The target is an Hpt domain-containing protein from Hypnocyclicus thermotrophus.

Target sequence: MVIIMTNEELKKIFLENNNKILNNLDKNNDNYRQAIHKLCSIAMCFDDDIVIDLSIEIAENKENKKLVKEKLDNLNNYIQINYKNY

Starting binder: MSALERYIERIEKMIIATIPELGDEVKSIREEAKEKGESVLETLKKIAKAIEEVIKQGAKDLEFLLNKLKQLIEIEEKKEEEKQ

Predicted complex (target, then binder):
Amino acid sequence: MVIIMTNEELKKIFLENNNKILNNLDKNNDNYRQAIHKLCSIAMCFDDDIVIDLSIEIAENKENKKLVKEKLDNLNNYIQINYKNY
Amino acid sequence: MSALERYIERIEKMIIATIPELGDEVKSIREEAKEKGESVLETLKKIAKAIEEVIKQGAKDLEFLLNKLKQLIEIEEKKEEEKQ
């Protein structure tokens, strides 16, 4: 059975997970790693190359916390500007 | 390269970055498909099955991706039926 998620739910879950990553930047634990995996999994649902490619870049550089914060802030801003009606 | 093939490349790249062992399996699936001339649809089904197995082992984070892949598989199967 395929679970169908509304666009509003997709955006909400994505931004909540992004905040979880931001709140765990100073930690090297399973919560941080799991949130990074979830970021990419949700991003693939947007059908948006910018969302997908930024998320992959974050995952590729998950050990560089400054870069992760910078790219996540950019991604969050992109979502707020381009997905307002979600 | 088709839009679906580009999407599959992104799946491989993402999984390699997050779950390297699964990434190696996805890479093997794509290589075997090229050698045997398997369709993009068959490749997608095999990737979805591999993802489903790691979800059963605890990788619940991938459920969003699996649900998306199942949607794409349904779309592609309908296209194949319409060609007949």
């Amino acid at each position: 059975m395929v679970i169908i998620m509304t666009n509003e739910e997709l955006k909400k879950i994505f931004l909540e997970n992004n905040n979880k990553i931001l709140n765990n930047l100073d930690k090297n634990n399973d919560n941080y790693r799991q949130a990074i995996h979830k970021l990419c999994s949700i991003a693939m649902c947007f059908d948006d190359d910018i969302v997908i490619d930024l998320s992959i870049e974050i995952a590729e550089n998950k050990e560089n916390k400054k870069l992760v914060k910078e790219k996540l802030d950019n991604l969050n801003n992109y979502i707020q500007i381009n997905y307002k009606n979600y | 390269m088709s839009a679906l093939e580009r999407y599959i490349e992104r799946i491989e790249k993402m999984i390699i970055a997050t779950i390297p062992e699964l990434g190696d399996e996805v890479k093997s699936i794509r290589e075997e498909a090229k050698e045997k001339g398997e369709s993009v649809l068959e490749t997608l089904k095999k990737i979805a099955k591999a993802i489903e197995e790691v979800i059963k082992q605890g990788a619940k984070d991938l459920e969003f991706l699996l649900n998306k892949l199942k949607q794409l598989i349904e779309i592609e199967e309908k296209k194949e039926e319409e060609k007949q």

Every structure and outcome here is computed, and none is measured in an assay.

## Mutant 1: M14->Y

After M14->Y, the predicted affinity for the target is higher. In the binder's first helix, methionine rests against target C40 and I56. Tyrosine keeps both and also reaches target S41 and M44, so its broad ring probably covers more of this largely nonpolar patch. Binder D61 slips off target H37, but Y14 enters the working design.

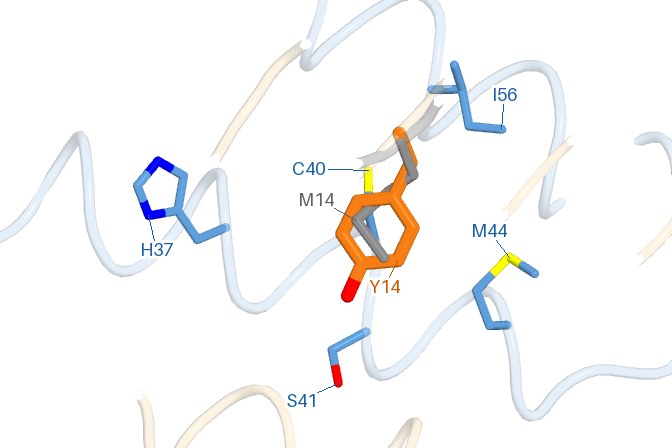
M14->Y beside target H37, C40, S41, M44 and I56, with the old side chain in gray, the new one in orange and target residues in blue. Here and below, any dashes link polar atoms that lie close in one sampled model; a bond that most other predictions lack is treated as absent in the text.

## Mutant 2: A59->S

Swapping in A59->S is expected to leave the binder much weaker against the target. Neither residue at this binder loop position makes steady contact. Nearby, binder D61 trades its packing on target K38 for packing and a hydrogen bond with target H37. The loop may be shifting, but these contacts do not explain so large a loss. Alanine stays.

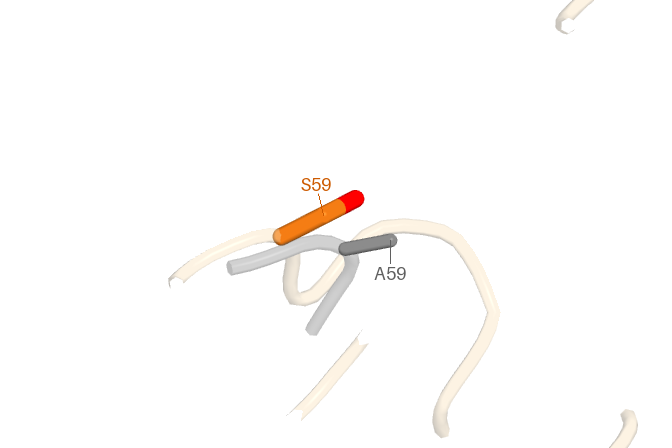
A59->S, with no target residue close enough to draw.

## Mutant 3: E63->R + L65->R

On this prediction, E63->R + L65->R would make binding far weaker. Both sit in the binder's fourth helix, where E63 only grazes target S41, while L65 lies against target S41 and M44 and hydrogen-bonds to S41 through its backbone. The mutant cannot be placed on the target with confidence. Burying a charge in place of leucine is a plausible cause, but the two effects cannot be separated. Neither change is kept.

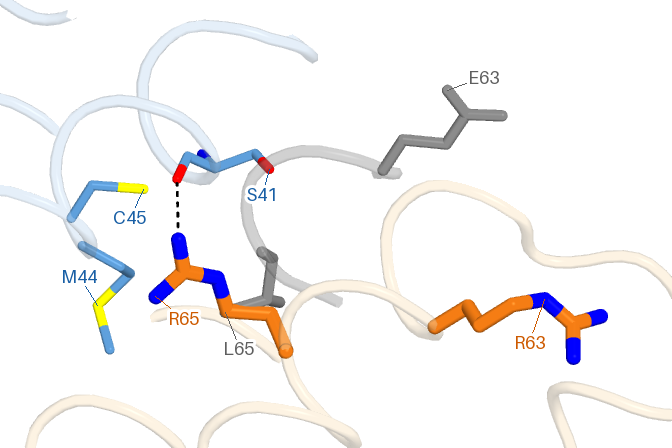
E63->R + L65->R, with target S41, M44 and C45.

## Mutant 4: E42->T

The E42->T variant will presumably bind on par with the working design. This position in the binder's third helix has no lasting contact with the target as either residue, which likely explains the indifference. Glutamate stays.

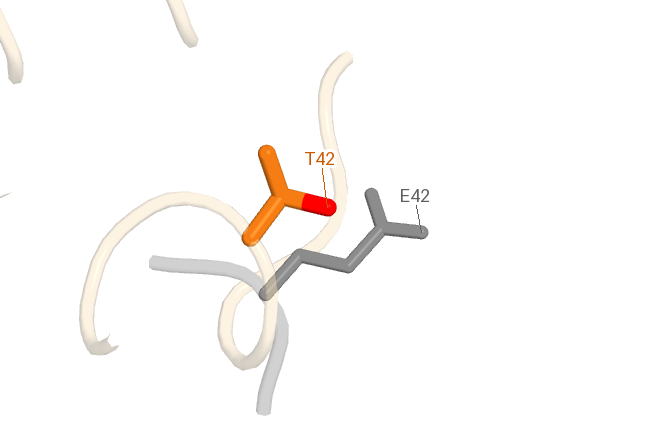
E42->T, with no target residue within drawing range.

## Mutant 5: Y14->L

Owing to Y14->L, the modelled complex weakens sharply. Leucine still meets target C40, M44 and I56 but loses S41, while binder D61 regains target H37. Being hydrophobic is apparently not enough here: a short, branched side chain may fill the space less well than a flat ring. Tyrosine is retained.

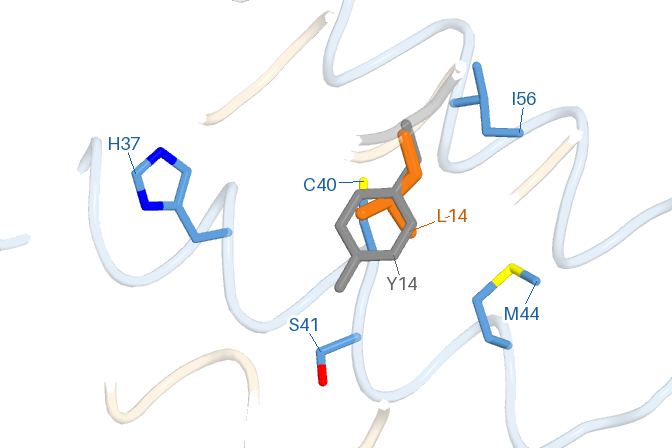
Y14->L among target H37, C40, S41, M44 and I56.

## Mutant 6: D61->E

What D61->E produces is tighter predicted binding. Aspartate in this binder loop leans on target K38 and makes a backbone hydrogen bond to target S41. Glutamate keeps both and adds packing against target Q34 and H37. The charge is unchanged, so the benefit probably comes from the longer reach. Although binder T18 loses its backbone hydrogen bond to target H37, E61 joins the working design.

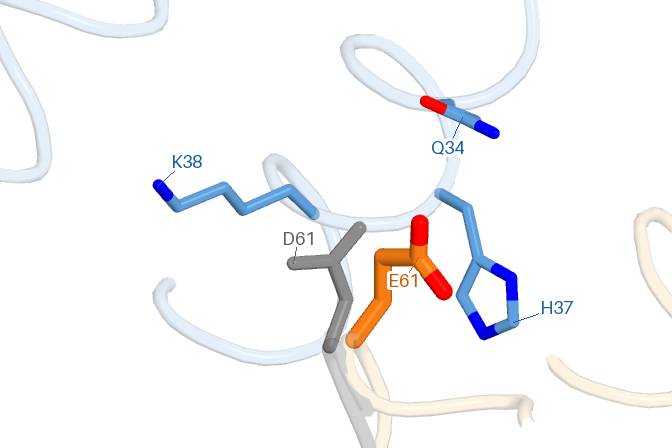
D61->E beside target Q34, H37 and K38.

## Mutant 7: Y14->E

After Y14->E, the computed affinity is lower. In the current working design, tyrosine hydrogen-bonds to target H37 and lies against H37, C40, S41, M44 and I56. Glutamate keeps only the packing on C40 and I56, adding a hydrogen bond to the S41 backbone.

Elsewhere, binder T18 and E61 gain hydrogen bonds to target H37, while binder Y7 loses target I52 and binder N67 loses its bond to the target I3 backbone. The new polar contacts seem a poor exchange for the ring's coverage, and Y14 remains.

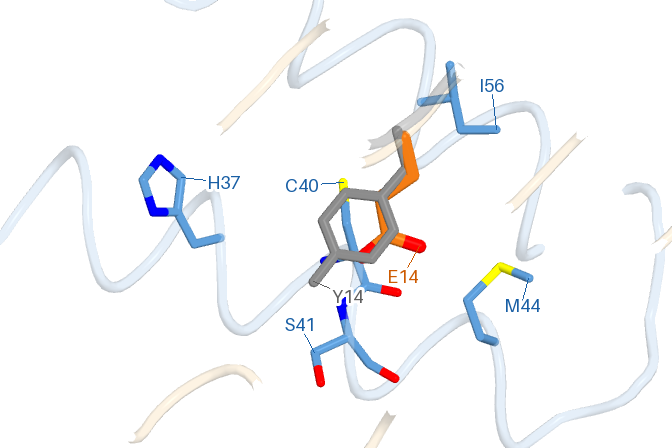
Y14->E among target H37, C40, S41, M44 and I56.

## Mutant 8: L62->D

Swapping in L62->D is predicted to leave the binder a stronger partner for the target. Leucine at this binder loop position simply touches target H37. Aspartate preserves that contact and adds a hydrogen bond. A carboxylate can accept such a bond from a histidine ring, as leucine cannot, which is the likely source of the gain. D62 is carried forward.

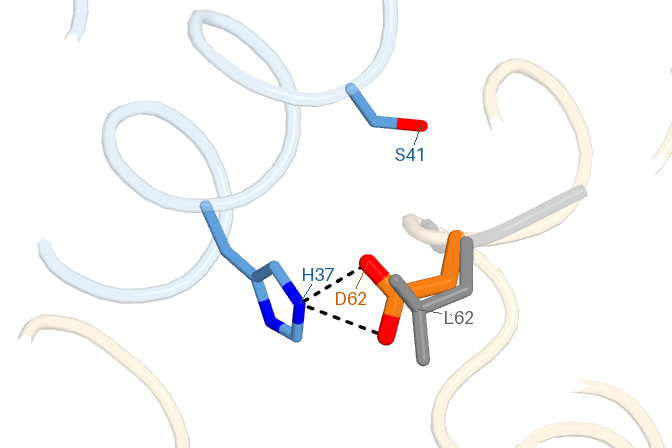
L62->D beside target H37 and S41.

## Mutant 9: I19->L + A59->S

On this prediction, I19->L + A59->S would make binding stronger. Both are in binder loops: residue 19 rests on target H37 before and after, and residue 59 still has no steady contact. Binder F64 gains a backbone hydrogen bond to target S41, while binder R10 and E61 lose their packing on target D49 and K38, respectively.

A59->S fared badly alone in an earlier design, so its effect may depend on its surroundings. This mutant cannot apportion the credit, and both changes enter the working design.

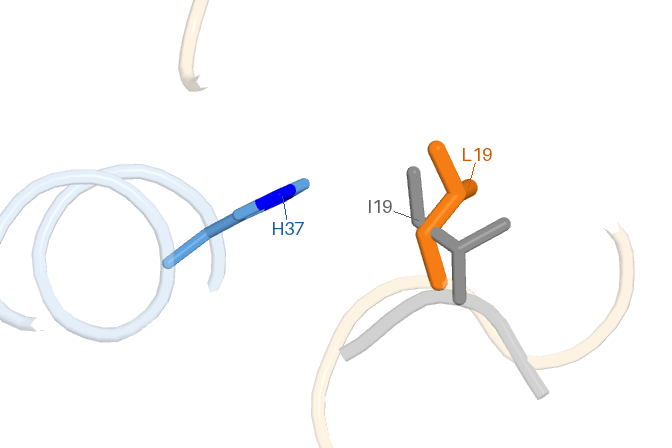
I19->L, one change of the pair, beside target H37.

## Mutant 10: E9->A

The E9->A variant will presumably bind about as well as the working design. Although it belongs to the binder's first helix, residue 9 does not engage the target in either form, so trimming it seems to cost nothing. E9 is left in place.

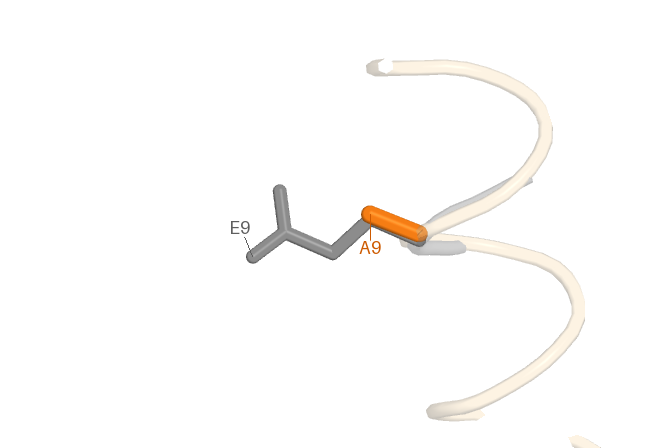
E9->A, with no target residue near enough to show.

## Mutant 11: R10->K

With R10->K, the modelled complex stays about as stable as before. From the binder's first helix, arginine forms salt bridges with target D49 and D53 and lies along target M44, I52 and I56. Lysine keeps all of this except M44, suggesting that a positive charge on a long aliphatic stem is what matters. With nothing gained, R10 stays.

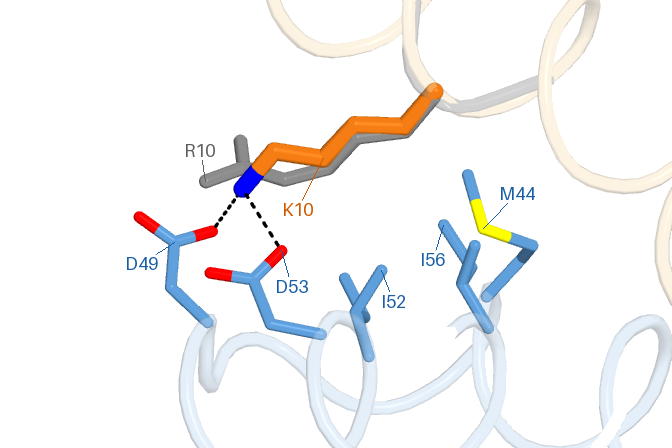
R10->K with target M44, D49, I52, D53 and I56.

## Mutant 12: L19->I

What L19->I produces, where the target is concerned, is weaker predicted binding. Both isomers touch target H37, and binder R10 and E61 even recover their packing on target D49 and K38, so the contacts do not account for the loss. Because S59 is still present, this reversal shows that leucine itself helps in this design. Perhaps isoleucine, branched closer to the backbone, suits the loop less well. L19 is retained.

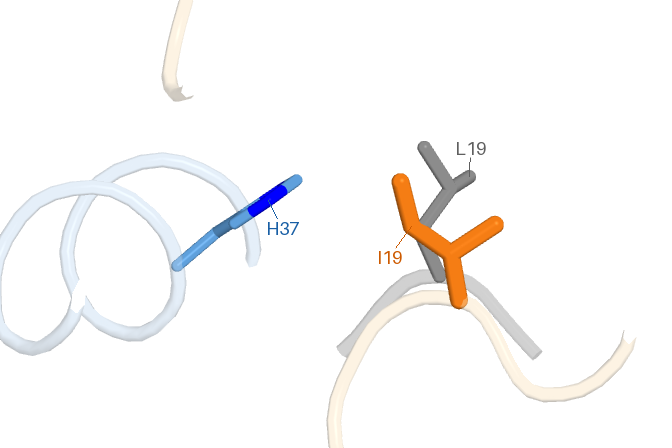
L19->I beside target H37.

## Mutant 13: D62->W

After D62->W, the predicted affinity is much lower. Tryptophan still lies against target H37 but gives up aspartate's hydrogen bond. New contacts appear elsewhere: a salt bridge from binder R6 to target D49, packing of binder I11 on target M44, and a backbone hydrogen bond from binder T18 to target H37. They do not compensate, and the bulky ring may be nudging the binder into a poorer fit. D62 stays.

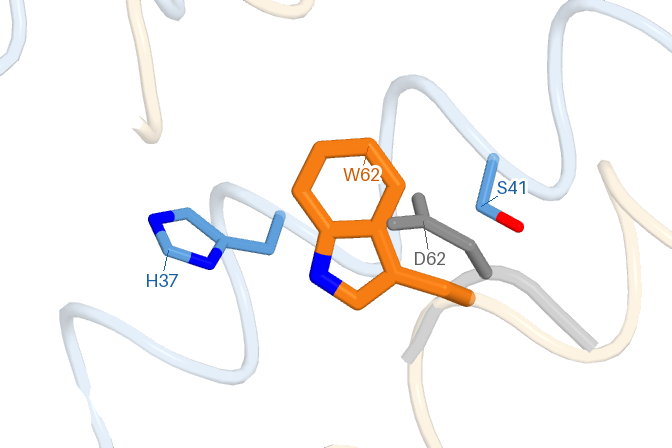
D62->W beside target H37 and S41.

## Mutant 14: Q71->V

Swapping in Q71->V is expected to leave the binder about equally good. Glutamine in the binder's fourth helix rests on V2, in the target's N-terminal loop, whereas the shorter valine only brushes it. This peripheral contact appears to contribute little. The working design keeps Q71.

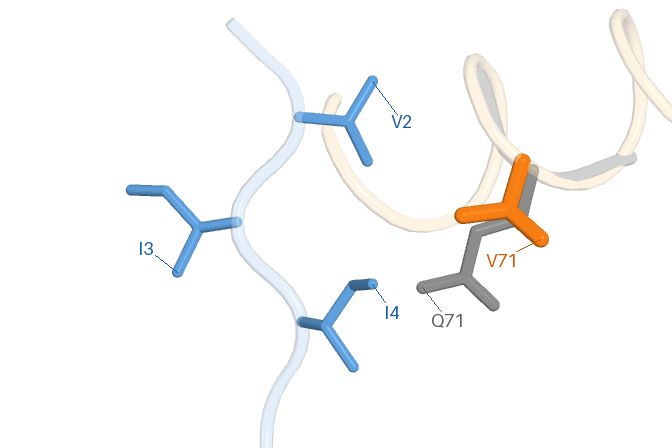
Q71->V near target V2, I3 and I4.

## Mutant 15: K68->R

On this prediction, K68->R would make binding no different to speak of. Lysine in the binder's fourth helix lies against target C45 and forms a salt bridge with target D47. Arginine keeps the packing without the bridge, so that charge pair seems dispensable. K68 is kept.

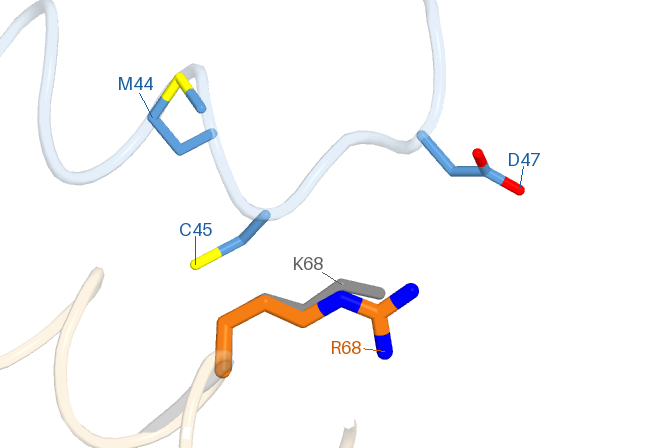
K68->R with target M44, C45 and D47.

## Mutant 16: D62->Y

The D62->Y variant will presumably bind far more weakly than the working design. Tyrosine loses the hydrogen bond to target H37 and only skims H37 and S41. Its surroundings shift too: binder Y14 gains hydrogen bonds to the target backbone at H37 and S41 but leaves M44, binder L65 settles against target S41, and binder L19 leaves target H37. Like leucine and tryptophan, tyrosine fails to reproduce what the small acidic side chain does here, and D62 remains.

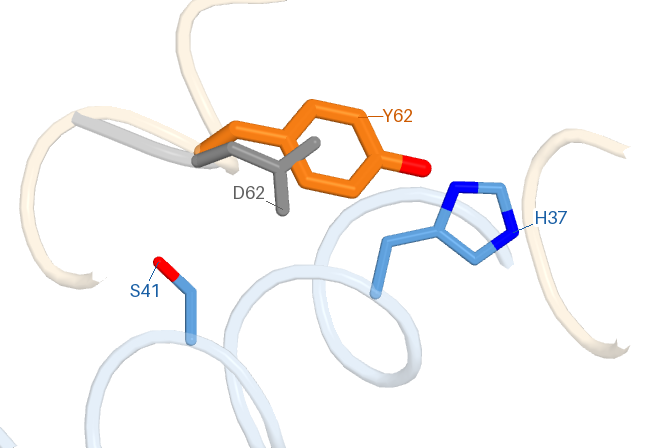
D62->Y beside target H37 and S41.

## What the target wants

The best design carries M14->Y + I19->L + A59->S + D61->E + L62->D. It is predicted to bind far better than the starting binder, with a confidently modelled interface.

Final binder: MSALERYIERIEKYIIATLPELGDEVKSIREEAKEKGESVLETLKKIAKAIEEVIKQGSKEDEFLLNKLKQLIEIEEKKEEEKQ

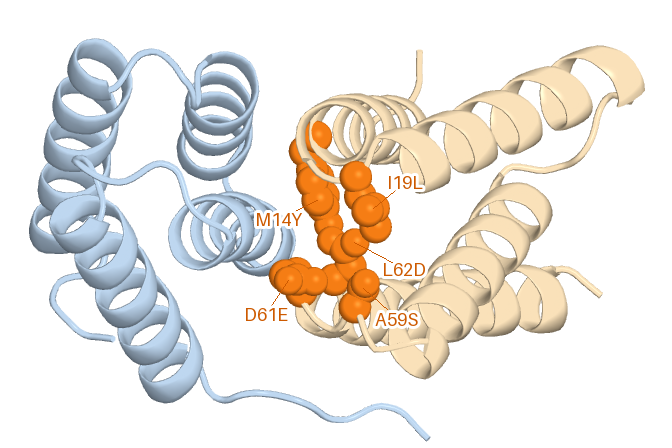
The whole final complex, with the target in pale blue, the binder in pale orange and side chains that differ from the start as orange spheres.

The predictions favor tyrosine at binder position 14, spread across target C40, S41, M44 and I56; methionine, leucine and glutamate all do less well. Around target H37, they favor three binder loop residues: leucine rather than isoleucine at 19, glutamate rather than aspartate at 61, and a hydrogen-bonding aspartate at 62. Arginine and lysine serve about equally at binder position 10, facing target D49 and D53. Binder Y7 on target M44, and binder F64 on target M5, I13, K38, S41 and I42, also support the modelled interface, though neither is varied.

The predictions argue against large aromatics at binder position 62 and against introducing arginines at 63 and 65 together. Serine at 59 has no demonstrated benefit of its own, and the changes tried at binder positions 9, 42, 68 and 71 make little predicted difference.